The starting design is a nanobody modelled against a largely helical surface of its target, a globin.

Target sequence: MNQFNIASSNIYDKLGGEAFFYKLVDKFYDFIESDELLRPMYPEDLEPGKSHLAKFLIQFWGGPKQYSEERGHPRLRSRHMQFPIGDKERNIWVSHMISALKSMDINQGELKTLQNYFEKTATMMINK

Starting nanobody: QVQLQESGGGLVQAGGSLRLSCAASGSTSVFHMMDWDRQAPGKQRELVATIFFDGSTRYADSVKGRFTISRDNAKNTVYLQMNSLKPEDTAVYYCNAKDMGFLRGGISYWGQGTQVTVSS

Predicted structure:
């Protein structure tokens, strides 16, 4: 099944490193920006969220631990607005991410691995 | 409000073991990412171990094979099992929890730290 865990994986390198994840997140946020249901749930300035998501994915998939190191100063950020998130919102969110993934130059195995991850991650957003 | 409380530190002889705990209160969600960091006197804080929401883990090279991070989602607690301790492991150990906040960007919470002292 899964040939990697975060300790032994080189998926980050195989995908093309930082450039891959920043490009993926940019494409994903393009979908978010034009989605009438999801867009209001995001802050007016999307750039901090894009950077944050890219750095997390980079570290999760075996790249530099910049996300942990840059976020090492603990501070509680301003609370974001809570929105009810159900299956509808989750499905649309993951659909946008998968569309972004399919626009990238990756093989079928890599696509399946990342798709499975994002399906699990999207489920964590559900709060109703 | 999310609060993190570390425990389990203390004095131990080289070669011994300790188990650190970090209990989170004020949150009902599984955090996307939880870290153990450490800071020895006069040194910068360094990442020791990470556990992600799916259970996958990462370790600093200096502790690989000796330390194990784990979590109990029912208790909202993360653990660091530290075996074969060396004097170089002496530090204050901090836990950190990150809520991804996919809609807004991440939020990071820190505990107050617990002292680990390994005597030679």
């Amino acid at each position: 099944m899964n040939q990697f865990n975060i300790a032994s994986s080189n998926i980050y390198d195989k995908l093309g490193g930082e450039a891959f994840f920043y490009k993926l997140v940019d494409k994903f946020y393009d979908f978010i920006e034009s989605d009438e249901l999801l867009r209001p749930m995001y802050p007016e300035d999307l750039e901090p969220g894009k950077s944050h998501l890219a750095k997390f994915l980079i570290q999760f998939w075996g790249g530099p631990k910049q996300y942990s190191e840059e976020r090492g100063h603990p501070r509680l950020r301003s609370r974001h607005m809570q929105f009810p998130i159900g299956d509808k919102e989750r499905n649309i969110w993951v659909s946008h991410m998968i569309s972004a993934l399919k626009s990238m130059d990756i093989n079928q195995g890599e696509l399946k691995t990342l798709q499975n991850y994002f399906e699990k991650t999207a489920t964590m957003m559900i709060n109703k | 409000q999310v609060q993190l409380q570390e425990s389990g530190g203390g004095l131990v002889q080289a070669g011994g073991s300790l188990r650190l705990s970090c209990a989170a209160s004020g949150s009902t969600s599984v955090f996307h990412m939880m870290d153990w960091d450490r800071q020895a006197p006069g040194k910068q804080r360094e990442l020791v171990a990470t556990i992600f929401f799916d259970g996958s883990t990462r370790y600093a090279d200096s502790v690989k094979g000796r330390f194990t991070i784990s979590r109990d989602n029912a208790k909202n607690t993360v653990y660091l099992q530290m075996n074969s301790l060396k004097p170089e492991d002496t530090a204050v150990y901090y836990c950190n929890a990150k809520d991804m906040g996919f809609l807004r960007g991440g939020i990071s919470y820190w505990g107050q730290g617990t002292q680990v002292t390994v005597s030679s």

Residues are numbered sequentially along each chain, not by an antibody scheme. In CDR1, H32 and M33 lie against target F56. In CDR2, F52 meets target F56 and F60, while F53 rests on the helix bearing target Y117, T121 and M124. CDR3 sets M100, F102 and L103 against target Y42, L53, I85, W93 and their neighbours.

Every structure and outcome described here is computed, not measured. Each design is made from the template, the best design so far, and its swaps are kept only if it improves on that template.

## Design 1: G101->S, I107->F

In CDR3, G101 has no lasting contact, and I107 only grazes target L76 and R77. Against the template, G101->S with I107->F is predicted to be weaker. The nanobody cannot be placed reliably, so contacts offer no explanation. Lost glycine flexibility or added bulk might disturb the loop.

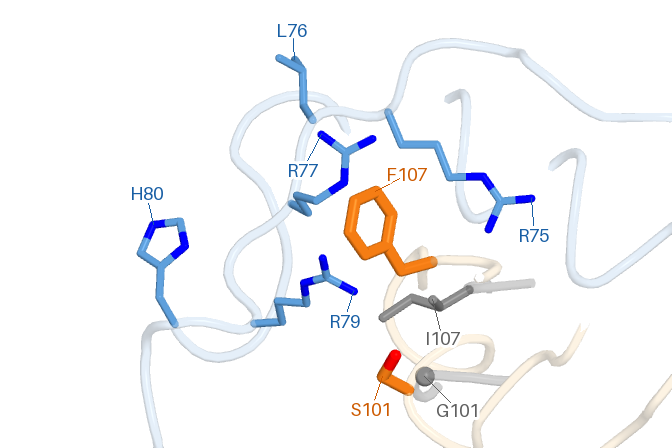
I107->F and G101->S with target L76, R77 and H80, showing old side chains in gray, new ones in orange and target residues in blue. These views use one predicted model apiece and draw its polar contacts as dashes; the text goes by what most predictions agree on, which may be fewer bonds.

## Design 2: F102->L, R104->H

Binder F102 lies against target W93, T121 and M125, while R104 brushes target P43 and R79. With F102->L and R104->H, the predicted strength of binding grows. The nanobody shifts. L102 meets target I85, W93 and M125, and its backbone hydrogen-bonds to target Y42 and W93. H104 settles against target L76, R77 and H80. The smaller side chains may let CDR3 seat more closely. Both swaps enter the template.

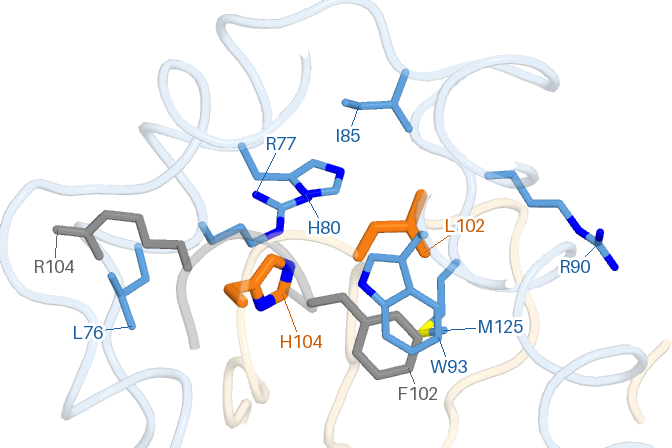
F102->L and R104->H with target L76, H80, I85, W93 and M125.

## Design 3: H104->R

H104->R restores arginine where histidine touches target L76, R77 and H80. It leaves the nanobody a much weaker binder in the prediction, with no dependable placement. This single swap shows that histidine matters when L102 is present. Arginine's length, or its positive charge near target R77, may be the difficulty.

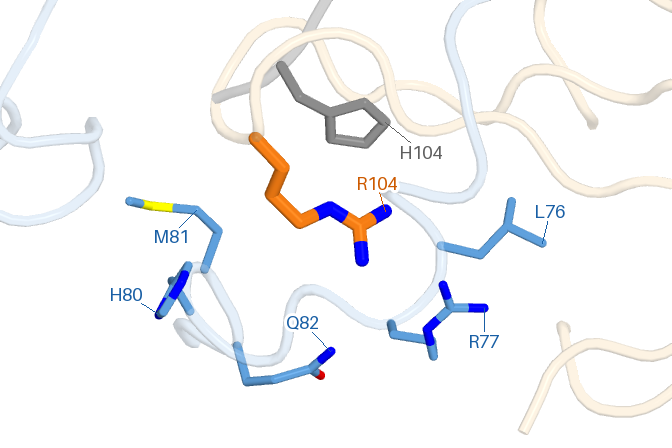
H104->R with target L76, R77 and H80.

## Design 4: H32->L

H32->L replaces a CDR1 histidine that leans on target F56. The modelled binding is likely tighter than the template's. L32 keeps that contact and adds target T121 and M124. The nanobody moves, bringing M33 to target F60 and F52 to target A7, although binder D35 and K98 give up hydrogen bonds at target S68. Leucine probably suits this mostly nonpolar patch better than a polar ring does. The swap is carried forward.

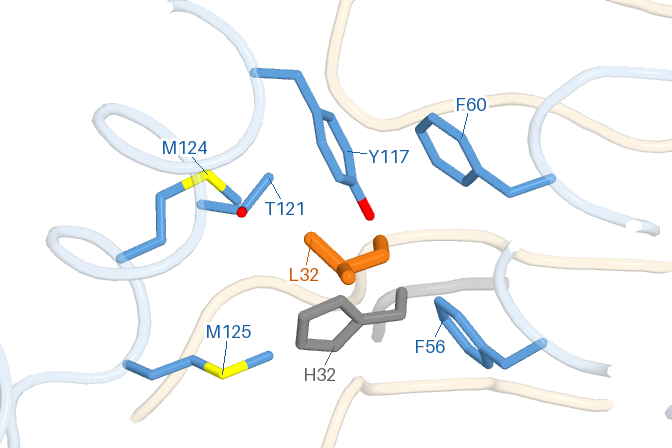
H32->L with target F56, T121 and M124.

## Design 5: K98->A

K98, near the start of CDR3, lies along target Y67 and S68 and hydrogen-bonds to the serine. Compared with the template, K98->A is predicted to be far weaker. Alanine retains only the tyrosine contact, and a shift separates binder M33 from target F60 and binder F52 from target I6 and A7. The long lysine may help hold the nanobody's orientation.

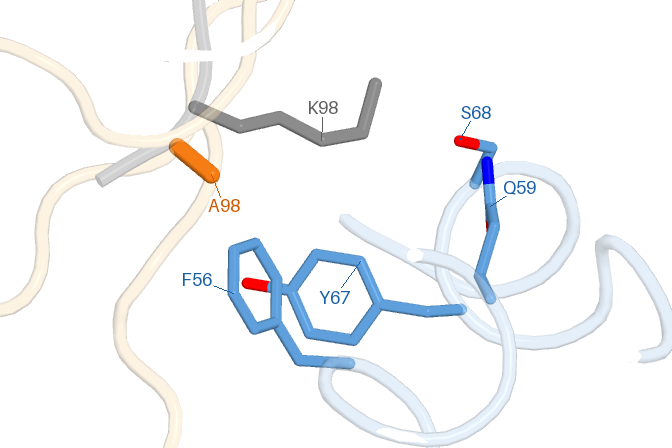
K98->A with target Y67 and S68.

## Design 6: D54->K, L102->E

D54 in CDR2 touches target I6 and hydrogen-bonds to its backbone, while binder L102 sits against target I85 and W93. For the D54->K, L102->E variant, computed binding strength shrinks sharply. No reliable complex emerges. A carboxylate among nonpolar side chains is probably costly, but the charge reversal in CDR2 could also contribute.

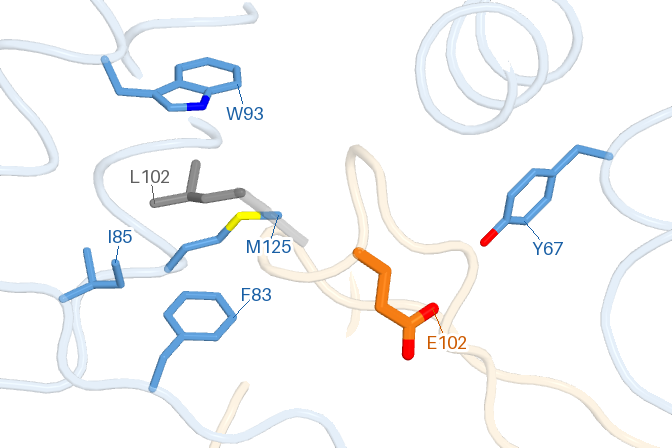
L102->E laid onto the template's pose, with target I85, W93 and M125.

## Design 7: V30->W, S108->W

V30 in CDR1 touches target M124, and the backbone of S108 in CDR3 hydrogen-bonds to target S78. V30->W with S108->W leaves a far weaker predicted binder. W30 still meets target M124, and W108 reaches target Y67 and R71. However, the nanobody shifts, so L32 loses target T121 and M124, and M33 loses target F60. One or both large rings may displace more useful contacts.

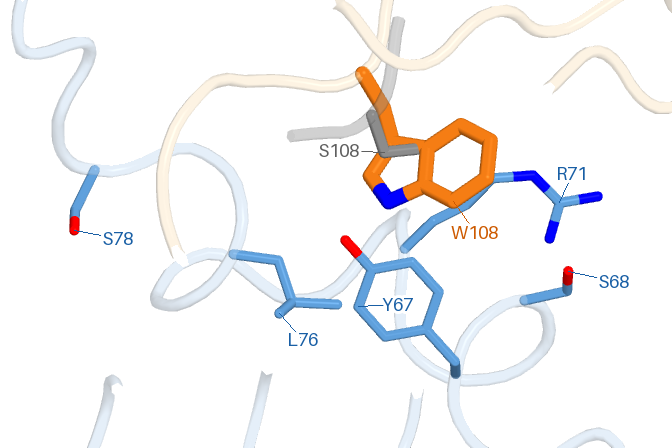
S108->W with target Y67, R71 and S78.

## Design 8: G106->A, I107->L

G106 in CDR3 only skims target F56, Y67 and R71. Its neighbour I107 touches target M81 and makes a backbone hydrogen bond to target Y67. With G106->A and I107->L, binding is expected to be tighter than the template's. A106 nestles against target H52, F56 and Y67, while L107 keeps the hydrogen bond but leaves target M81. The added methyl plausibly fills a gap among the rings, though the pair cannot be separated. Both swaps are kept.

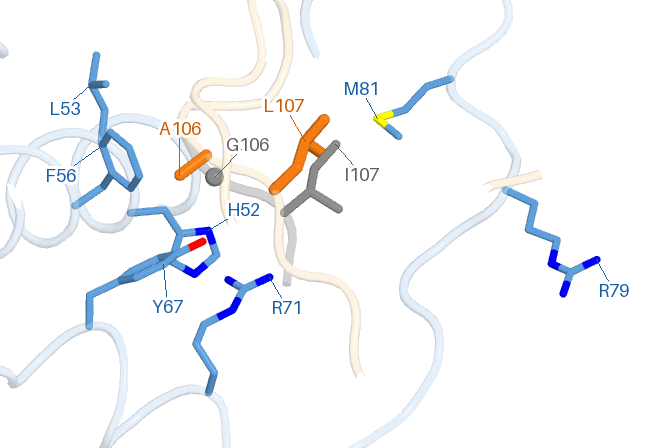
G106->A and I107->L with target H52, F56, Y67 and M81.

## Design 9: F31->K, G105->N

F31 in CDR1 has no consistent partner, and G105 in CDR3 lightly touches target Y29, G49 and L53. Relative to the template, F31->K with G105->N is computed to be much weaker. Its placement is too uncertain for contacts to explain why. Either original residue might support the shape of its loop.

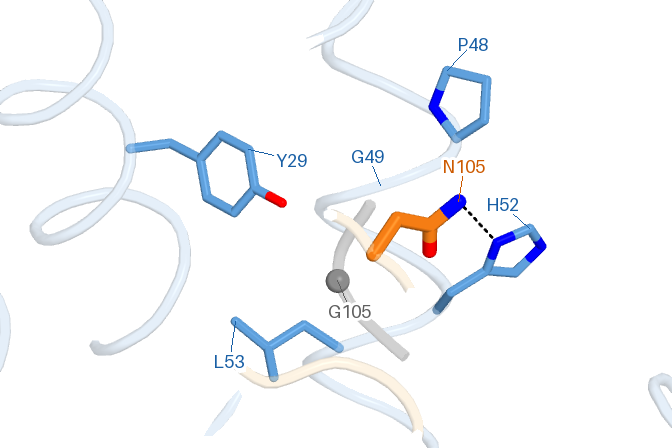
G105->N with target Y29, G49 and L53.

## Design 10: S29->T, L107->W

S29 in CDR1 hydrogen-bonds to the backbone of target M124, and binder L107 bonds through its own backbone to target Y67. With S29->T and L107->W, predicted binding strength falls steeply. Both bonds disappear, and W107 lies against target S78, R79 and H80. Binder M33 leaves target F60, and F52 leaves target I6 and A7. The new ring contacts apparently cannot repay these losses.

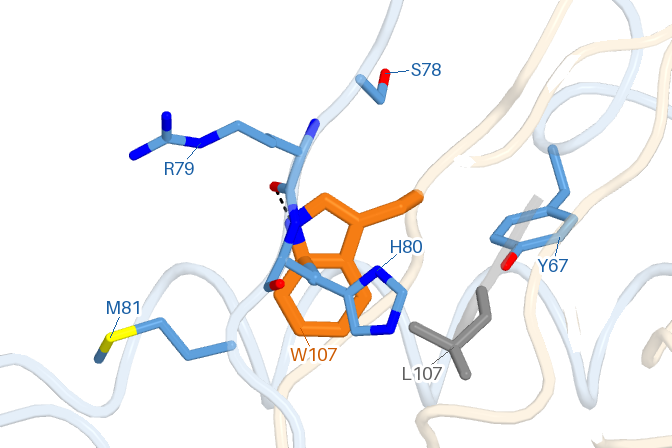
L107->W with target Y67, S78, R79 and H80.

## Design 11: L103->F, H104->R

Binder L103 sits among target M41, Y42, F83 and I85, and H104 now rests on target P43. L103->F with H104->R makes the nanobody a much weaker binder as modelled. In a shifted complex, F103 moves to target W93 and T121, while R104 meets target M41, Y42 and M81. CDR3 seems to slip out of register. Arginine is already unfavorable in design 3, so phenylalanine's share is unclear.

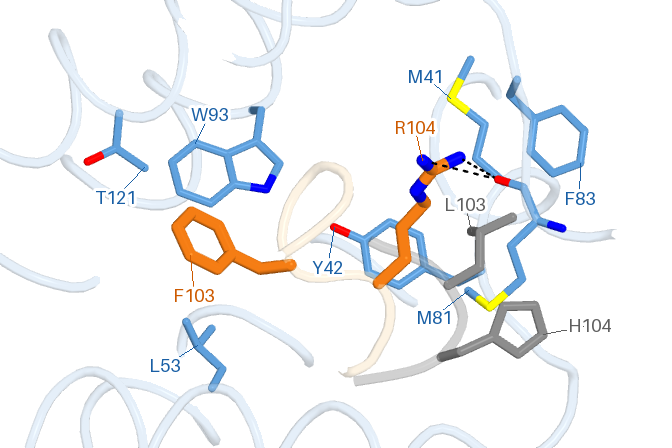
L103->F and H104->R, with the old binder laid onto the new pose beside target M41, Y42, M81, W93 and T121.

## Design 12: L107->A

L107->A shortens the CDR3 residue whose backbone hydrogen-bonds to target Y67. Predicted binding is likely far looser than the template's, and no trustworthy arrangement is found. Alanine could make the same backbone bond, so that contact does not explain the loss. The leucine side chain may brace the loop itself.

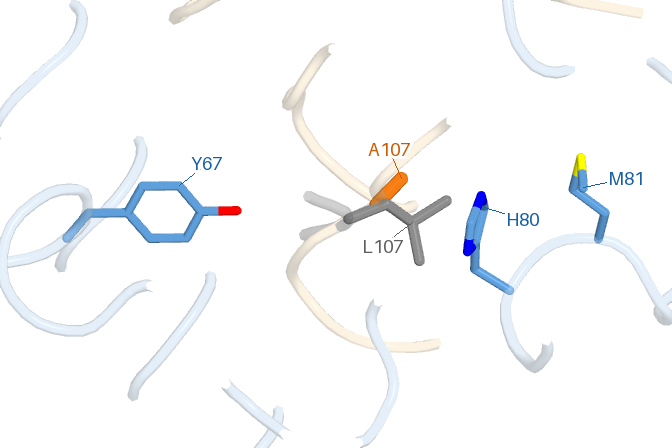
L107->A with target Y67, H80 and M81.

## Design 13: S56->E, L102->S

S56 in CDR2 hydrogen-bonds to the backbone of target I6 and A7, and binder L102 contacts target I85, W93 and M125. Set against the template, S56->E with L102->S is predicted to be far weaker. The nanobody finds no convincing position. Serine probably covers the nonpolar patch poorly, and glutamate may fit badly beside the target backbone.

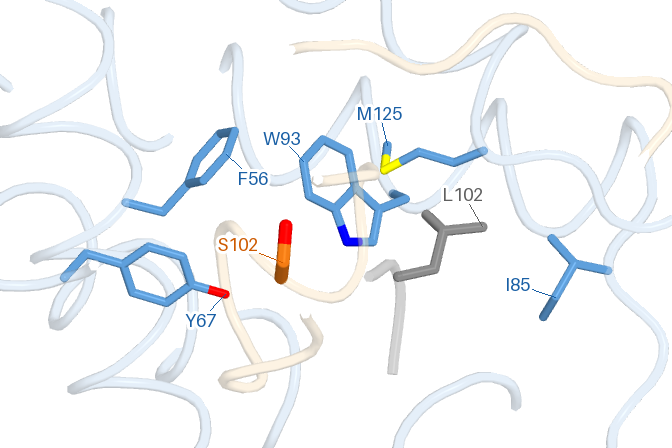
L102->S laid onto the template's pose, with target I85, W93 and M125.

## Design 14: L102->V, S108->T

Binder L102 spans target I85, W93 and M125, while S108 now just brushes target Y67 and R71. For L102->V with S108->T, the computed strength of binding shrinks greatly. V102 keeps the backbone hydrogen bonds but loses target I85, and binder F53 loses target T121. T108 gains a hydrogen bond to target Y67. Valine may be too short, or either beta-branched residue may strain the loop.

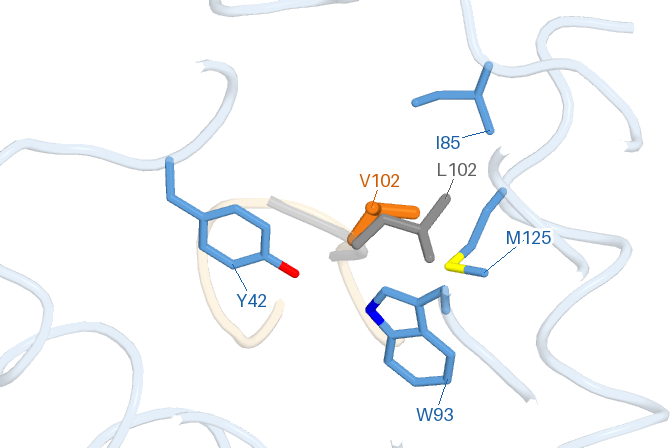
L102->V with target Y42, I85, W93 and M125.

## Design 15: L32->H, H104->R

Binder L32 touches target F56, T121 and M124, and H104 touches target P43. The reversions L32->H and H104->R leave a much weaker predicted binder. H32 keeps the same partners, but R104 turns to target M81. Binder F53, M100 and L102 lose target K120, W93 and I85, respectively. Designs 3 and 4 suggest that both reversions contribute.

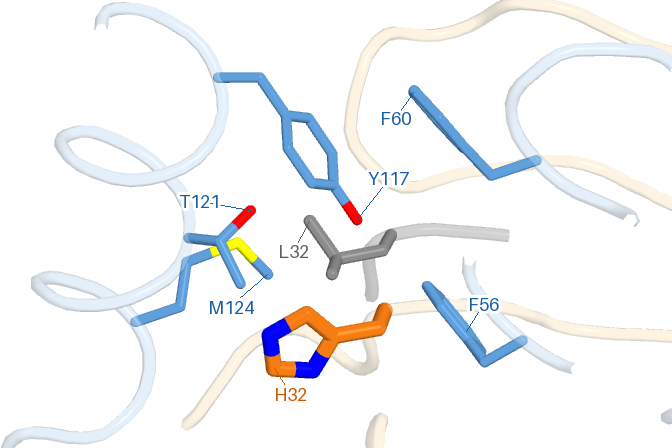
L32->H with target F56, T121 and M124.

## Design 16: L102->M, L103->W

Binder L102 contacts target I85, W93 and M125, and L103 contacts target M41, Y42, F83 and I85. With L102->M and L103->W, the nanobody is expected to bind more tightly than the template. Both residues keep those neighbours and reach target E89, although position 102 loses its hydrogen bond to target W93. W103 also meets target L38 and hydrogen-bonds to the backbone of target F83. Together they probably fill this region more completely, with the indole NH supplying a polar anchor. Both join the template.

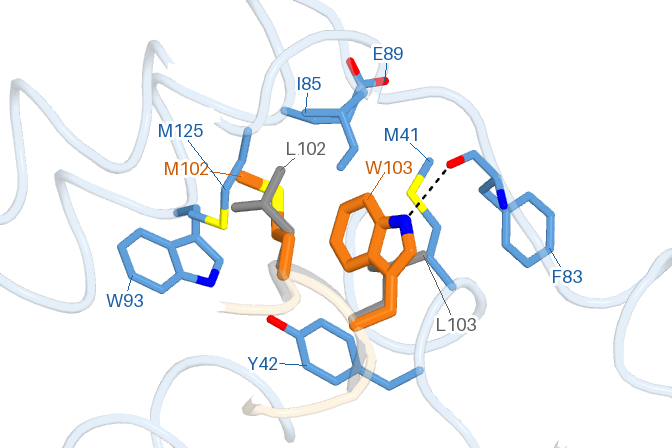
L102->M and L103->W with target Y42, F83, I85, E89 and W93.

## Design 17: V30->R

V30 in CDR1 now makes only glancing contact with target M124 and K128. Beside the template, V30->R is predicted to be far weaker. R30 hardly reaches target M124, and a shift takes binder M33 off target F60 and binder F52 off target I6 and A7. Repulsion from target K128 is a possible cause, though the contacts do not establish it.

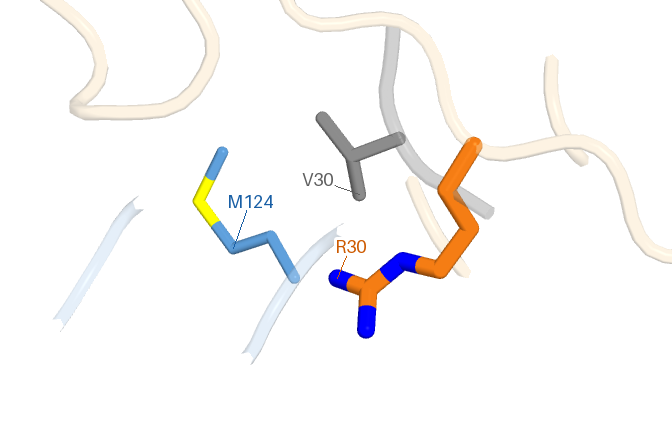
V30->R, with the old binder laid onto the new pose beside target M124.

## Design 18: D99->M, W103->L

D99 in CDR3 forms a salt bridge with target K128, and W103 occupies the site around target Y42 and F83. With D99->M and W103->L, modelled binding strength shrinks. The nanobody sits differently, and M99 trades the salt bridge for contact with target M124 and M125. L103 loses target L38, I85 and E89, along with the hydrogen bond to target F83. Either swap could be responsible, and neither is kept.

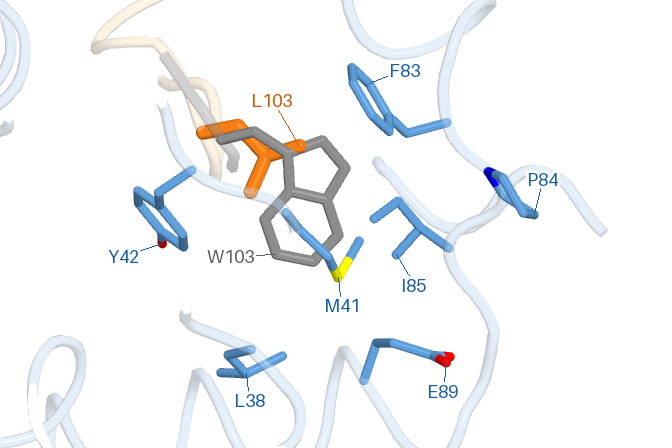
W103->L with target L38, Y42, F83, I85 and E89.

## What this target wants

The best is design 16, predicted to bind far more strongly than the start. It carries H32->L, F102->M, L103->W, R104->H, G106->A and I107->L.

Final nanobody: QVQLQESGGGLVQAGGSLRLSCAASGSTSVFLMMDWDRQAPGKQRELVATIFFDGSTRYADSVKGRFTISRDNAKNTVYLQMNSLKPEDTAVYYCNAKDMGMWHGALSYWGQGTQVTVSS

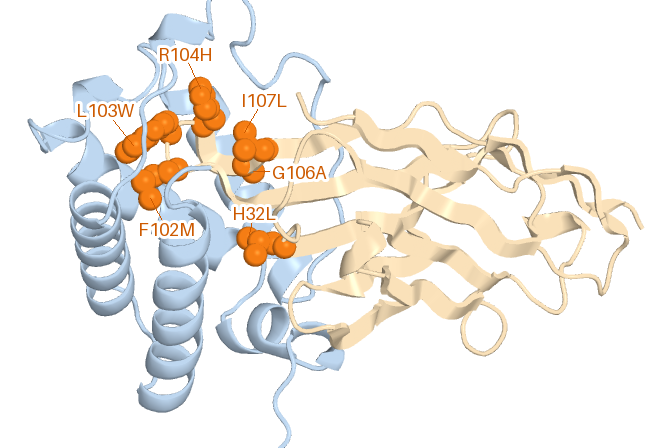
The final complex, with the target in pale blue, the binder in pale orange and the side chains that differ from the start as orange spheres.

The predictions favor a well-fitted nonpolar core. Binder position 32 prefers leucine to histidine against target F56, T121 and M124. Position 102 suits leucine or methionine, which reach across target I85, W93 and M125, and position 103 suits tryptophan beside target Y42 and F83. Alanine fits at 106, with leucine at 107. Several of these preferences come from paired swaps, so their individual worth is uncertain. Binder M33, F52, F53 and M100 complete the core but are never varied.

Around that core, the favored design keeps H104 and K98, the salt bridge from D99 to target K128, and hydrogen bonds from D54, S56 and R58 to the target backbone at I6 and A7.

The predictions disfavor arginine at binder positions 30 and 104 and alanine at 98 and 107, each tested alone. Paired swaps also argue against short or charged residues at 102 and large rings at 30, 107 or 108. Added bulk is favored where it extends existing contacts without pulling the other loops from their partners.